Designing a nanobody against a tail fiber protein

The target is a tail fiber protein: MKQALLTSYVKATGKRGSRIKVTGGINSAMYPFDSAISVEENHAVAAGHYVYEMNKMRGGDGRVWTITDGGSTPDTNGYAFIITLGTV

The starting nanobody, numbered sequentially like the target: QVQLVESGGGLVQAEGSLRLSCLVSGDASSIILIGWYRQAPGKQREFVARIIVGFGPEYADSVRGRFTISKDNSKKTLYLQMGSLQPEDTAVYYCRLFDGRWYWGQGTQVTVSS

Here is the predicted structure of the unmutated complex.
């Protein structure tokens, strides 16, 4: 089974620094943006954290979500990551 | 869980070449980022090269054109082919991996003599 995660940059507000929003099927999460690393690394790390949390909530059937591919979105504000459910 | 073991470091003359290896062992569920960092004496650890899933390799400007990162998925091994080595490349080289959590290897010493 495959799904896509979408990541996008969320600019700083008066209360919060920049963030990466990761959007899955029915929910999303926010992760800190680290200006010391590249844009691509920021998005990949955020996607990885999201997937790690997805796997923590699974029932232990031996299958896990993994990120198997990625690329920039057409609007250039974000990235898509392909996640695959399978045994490792 | 995940362990990273570097090898291939050593003493080499300027303009020489070395190939570093990083063996990834354990239960790495997803290799999202994997790459090389280095730390020279008295300096902060710095980025050298990385591979991000779905993207091509990235390099620090100081090594672009001289170093090549690659991986062999069947052997679970990351490589750094280092060419045209200069004394400024002397450092401990570390493998780093992200699979949802970060891991560091123990490091391997590269010494480039003039």
């Amino acid at each position: 089974m495959k799904q896509a995660l979408l990541t996008s940059y969320v600019k700083a507000t008066g209360k919060r620094g920049s963030r990466i929003k990761v959007t899955g099927g029915i929910n999303s999460a926010m992760y800190p943006f680290d200006s010391a690393i590249s844009v691509e690394e920021n998005h990949a790390v955020a996607a990885g954290h999201y997937v790690y949390e997805m796997n923590k909530m699974r029932g232990g059937d031996g299958r896990v979500w993994t990120i198997t591919d990625g690329g920039s979105t057409p609007d250039t504000n974000g990235y898509a990551f392909i996640i695959t459910l399978g045994t490792v | 869980q995940v362990q990273l073991v570097e090898s291939g470091g050593g003493l080499v003359q300027a303009e020489g070449s070395l190939r570093l290896s990083c063996l990834v062992s354990g239960d790495a569920s997803s290799i999202i980022l994997i790459g090389w960092y280095r730390q020279a004496p008295g300096k902060q650890r710095e980025f050298v090269a990385r591979i991000i899933v779905g993207f091509g390799p990235e390099y620090a400007d100081s090594v672009r054109g001289r170093f090549t990162i690659s991986k062999d998925n069947s052997k679970k091994t990351l490589y750094l082919q280092m060419g045209s080595l200069q004394p400024e490349d002397t450092a401990v080289y570390y493998c780093r991996l992200f699979d949802g959590r970060w891991y560091w290897g123990q490091g391997t010493q590269v010494t480039v003599s003039s």

All structures and binding effects here come from computation, not measurement.

Is the F55S variant predicted to bind the target more strongly? No, it appears to bind more weakly. In the binder's CDR2, F55 rests against the target's G71, Y79 and F81. Serine trades these contacts for a hydrogen bond to target E40, probably poor compensation for uncovering an aromatic patch.

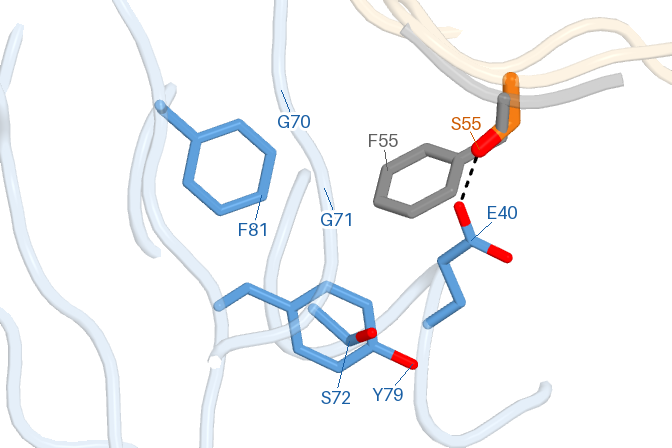
F55S near target E40, Y79 and F81, with the old side chain gray, the new one orange and target residues blue. The close-ups each come from a single predicted structure, whose polar contacts are dashed; the text counts only contacts that most of the models share.

Is this binder improved by D27Y+L33F+I52V? It appears not; predicted binding worsens sharply. In CDR1, Y27 reaches target V88, but F33 keeps only E41 of the leucine's partners, losing A44. In CDR2, V52 gives up isoleucine's snug fit against target E40 and E41. Looser packing on this helix may be responsible, though the substitutions cannot be judged separately.

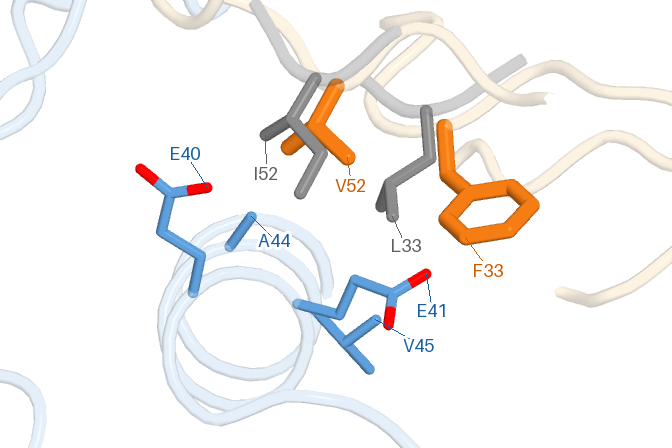
L33F and I52V beside target E40, E41, A44 and V45.

Does L33I reduce how well the binder holds onto the target? No, the modelled hold becomes firmer, and this variant becomes the incumbent, our best design so far. Both side chains touch target E41 and A44, so the contacts do not explain the gain. Isoleucine branches nearer the backbone, which may fit the helix better or steady the binder.

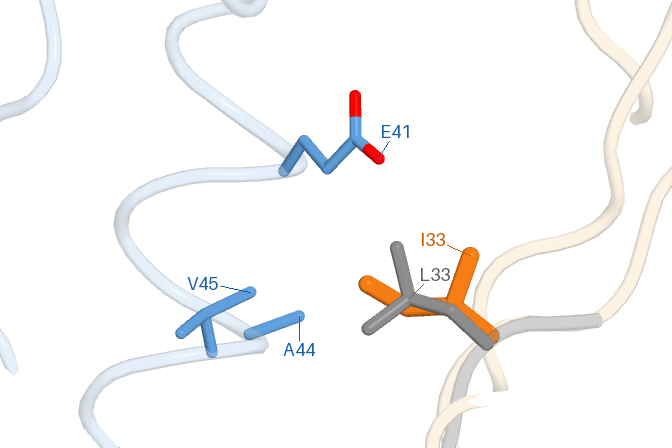
L33I beside target E41, A44 and V45.

Does S30N leave predicted binding increased, decreased or unchanged? Essentially unchanged, so the incumbent stays. Like serine, asparagine at this CDR1 position lies against target T66 and hydrogen-bonds to the backbone of I67. Binder S29 also settles against target V88, but either small polar residue seems to do the job.

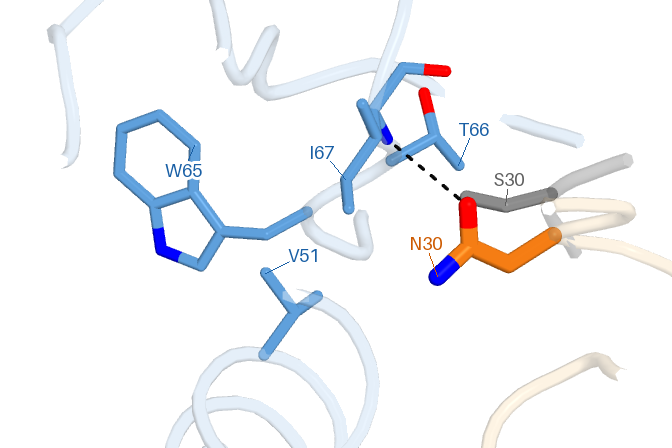
S30N beside target T66 and I67.

Is the S29I variant expected to bind more strongly? No, it appears comparable and is set aside. Serine only grazes target V64, T66 and V88, whereas isoleucine nestles against both valines. The hydrophobic match is sensible, yet brings no clear benefit here.

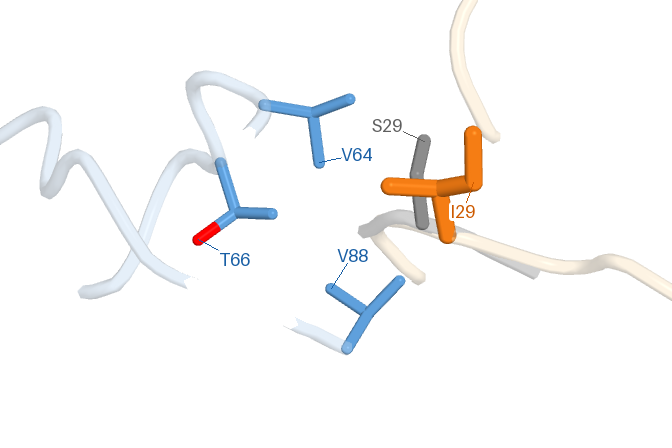
S29I beside target V64, T66 and V88.

Is the binder improved by S29N+V53L+F55R? It appears not; computed binding falls steeply. N29 remains marginal, L53 keeps valine's contacts with target I67, T68 and D69, and binder S30 slips off T66. R55 forms a salt bridge with target E40 and retains Y79, but leaves G70, G71 and F81. As with serine, a polar bond may not replace the ring's packing, although the other substitutions could contribute.

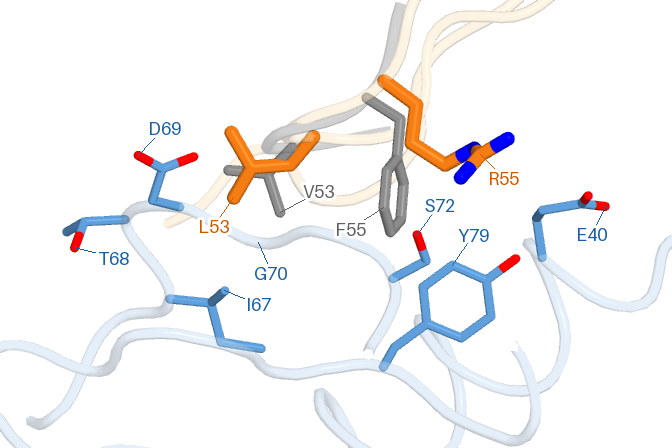
V53L and F55R near target E40, I67, T68, D69 and Y79.

Does G54A loosen the binder's hold? No, the predicted hold is about the same, and we keep the incumbent. The added methyl in CDR2 meets target D69 and G70, which glycine only brushes, and binder E58 hydrogen-bonds to S38. However, E58 also nears the like-charged E41, while binder I33, V53 and F55 lose A44, T68 and G71 respectively. Gains and losses may cancel.

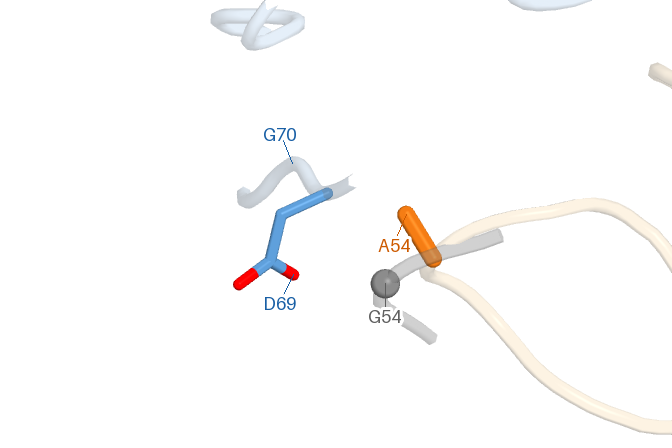
G54A beside target D69 and G70.

How would you classify predicted binding after G54N+W102Y: increased, decreased or unchanged? Decreased. N54 hydrogen-bonds to target D69, but binder V53 and F55 again lose T68 and G71. In CDR3, tyrosine scarcely reaches target V45, which the larger tryptophan covers. Either disturbance could outweigh the new bond.

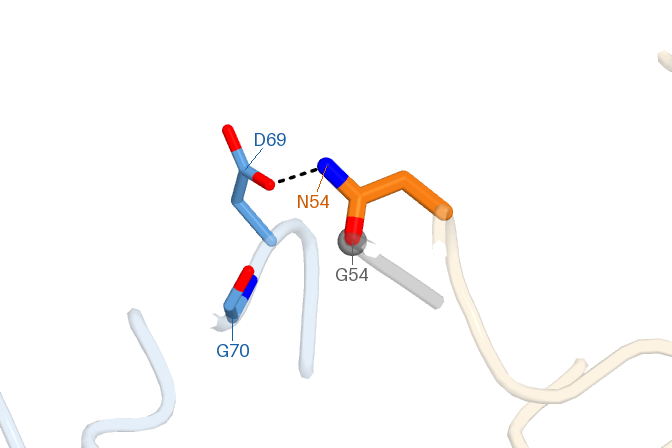
G54N beside target D69 and G70.

Is the G54D+F98P variant predicted to bind more strongly? No, it appears to bind far more weakly, and its position on the target is too uncertain to read contacts from. Aspartate would bring negative charge near target D69. Proline would constrain CDR3 and remove the ring lying on target V45, G48 and H49. Both are plausible liabilities.

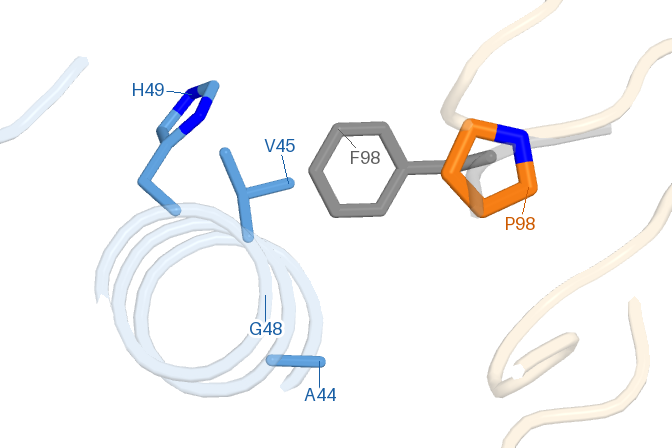
F98P, laid onto the incumbent's pose, beside target V45, G48 and H49.

Is the binder improved by F98V alone? It appears not; predicted binding is much worse. Valine makes only glancing contact with target V45 and loses G48 and H49. Being hydrophobic is apparently not enough without the reach to span this stretch of helix.

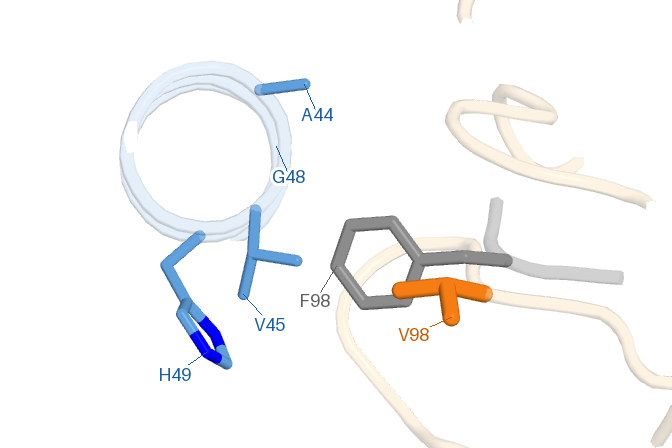
F98V beside target V45, G48 and H49.

Does S30N+D99E+G100Y weaken the hold on the target? No, the modelled hold becomes firmer, giving us a new incumbent. N30 preserves serine's contacts, and position 99 has no steady partner before or after. In CDR3, G100 merely skims target G48 and H49, while Y100 lies against Y52. Binder S29 gains V88 and W102 gains I37, although F98 loses G48. The aromatic pairing is an attractive explanation, but Y100 is never tested alone.

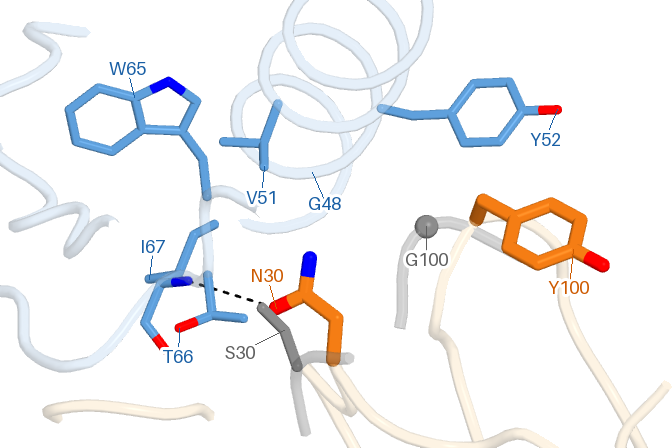
S30N and G100Y near target Y52, T66 and I67.

With A28V+S29I, is predicted binding increased, decreased or unchanged? Increased, and both substitutions join the incumbent. Binder position 28 has no stable target contact either way, and I29 touches target V88 as serine now does, so the contacts offer little explanation. Since S29I alone was neutral earlier, the gain may depend on V28 or on the altered background.

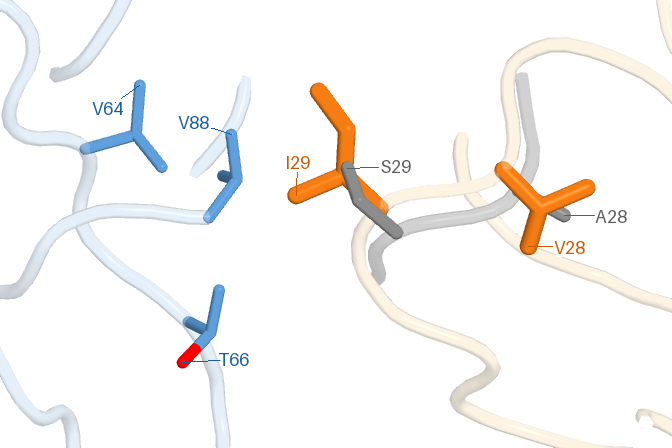
A28V and S29I near target V64, T66 and V88.

Is the V53I+F55M variant expected to bind more strongly? No, it appears comparable, and the incumbent stands. I53 keeps valine's contacts with target I67 and T68. Methionine loses phenylalanine's contacts with E40, G70 and G71 but still covers Y79 and F81. This suggests that hydrophobic cover of those target rings matters more than having a ring at binder position 55.

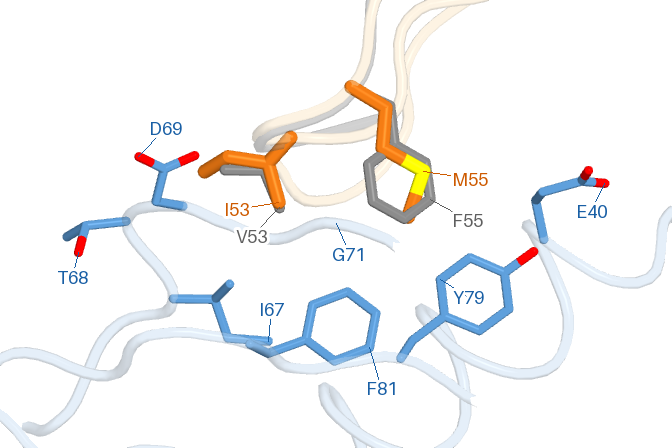
V53I and F55M near target I67, T68, Y79 and F81.

Is the binder improved by V53I+E58K+E99D? It appears not; predicted binding hardly changes, so none is carried forward. I53 adds contact with target D69, and D99 gives up a faint touch on G48. K58 removes a like-charge pairing with target E40 but scarcely reaches it, while binder R50 forms a salt bridge to E40. The charges look better matched, without evident net benefit.

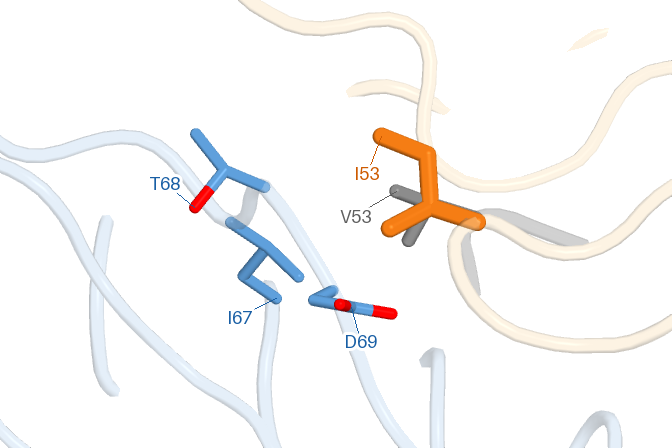
V53I beside target I67, T68 and D69.

Does I33L+I52V+F55D reduce the binder's hold? Yes, the computed hold is greatly reduced. L33 keeps target E41 and A44 but undoes an earlier gain, and V52 retains E40 while losing E41. D55 abandons the aromatic patch and puts negative charge beside target E40. All three may contribute, despite a new hydrogen bond from binder Y37 to E41.

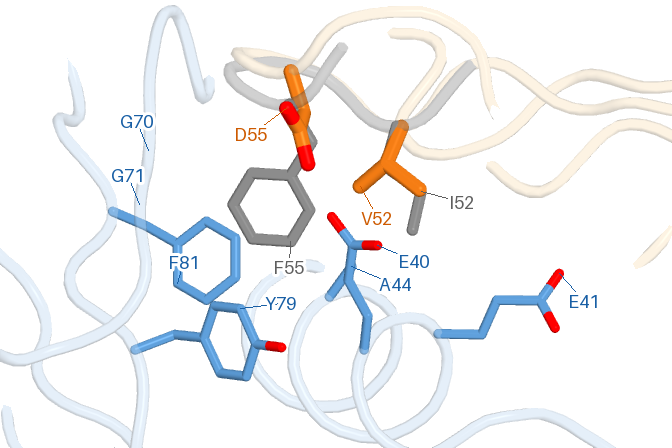
I52V and F55D near target E40, E41, Y79 and F81.

Where does I32N take predicted binding: up, down or nowhere? Down. In CDR1, I32 sits against target A44 and I67, which asparagine only brushes. Binder I29 shifts from V88 to V64, N30 gains a hydrogen bond to the backbone of target W65, and F55 loses E40. A polar amide seems ill suited to this nonpolar spot between helix and strand.

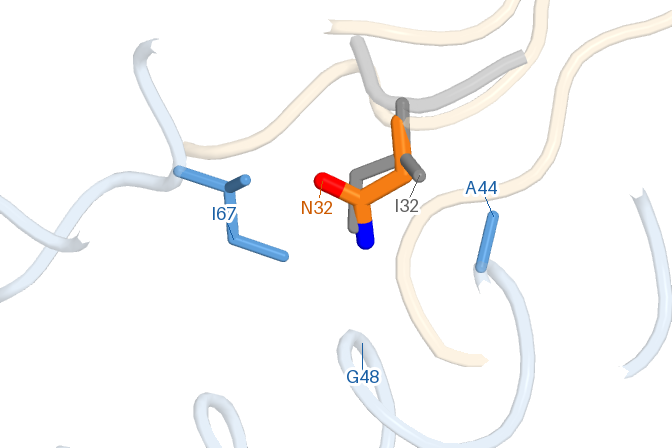
I32N beside target A44, G48 and I67.

Is the F98L variant predicted to bind more strongly? No, it appears to bind far more weakly. Leucine keeps target V45 but loses H49, and binder W102 comes away from I37 and V45. A hydrogen bond from binder N30 to the target's W65 backbone does not make up for this. With the valine result, this suggests that the broad, flat ring is needed to reach H49, and it may also support W102.

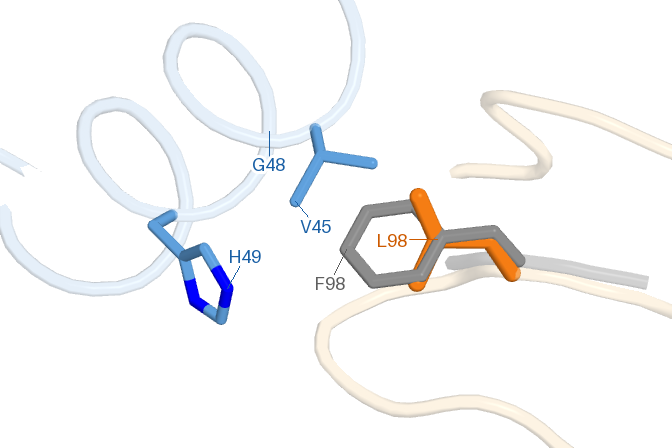
F98L beside target V45, G48 and H49.

The best design overall carries A28V+S29I+S30N+L33I+D99E+G100Y. It has a confidently modelled interface and is predicted to bind far better than the starting nanobody.

Its sequence is: QVQLVESGGGLVQAEGSLRLSCLVSGDVINIIIIGWYRQAPGKQREFVARIIVGFGPEYADSVRGRFTISKDNSKKTLYLQMGSLQPEDTAVYYCRLFEYRWYWGQGTQVTVSS

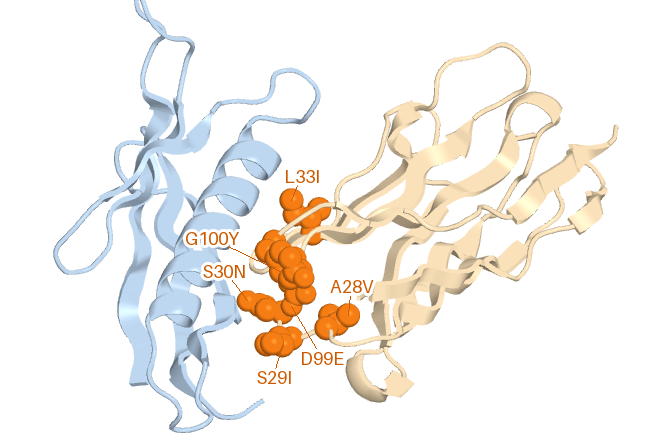
The final complex, with the target pale blue, the binder pale orange and side chains that differ from the start as orange spheres.

What, then, does this target want? The predictions favor close hydrophobic packing along its helix from E40 to Y52. That means isoleucines at binder positions 32 and 33 around target A44, and above all phenylalanine at 98 across V45 and H49. The best design also has I52 against target E40 and E41, W102 on I37 and V45, Y100 against Y52, and R50 salt-bridged to E41, though none of these is tested alone.

On the target's strands, the predictions favor a large hydrophobic residue, phenylalanine or methionine, at binder position 55 over Y79 and F81. Valine or isoleucine serves at 53 against I67 and T68, and serine or asparagine at 30 bonds to the I67 backbone. V28 and I29, near target V88, are favored as a pair.

They disfavor smaller, nonaromatic replacements for binder F98, polar residues at 32 or 55, and probably negative charge facing target E40 or D69 from positions 55 or 54. In these models, a new hydrogen bond or salt bridge does not repay the loss of good nonpolar packing.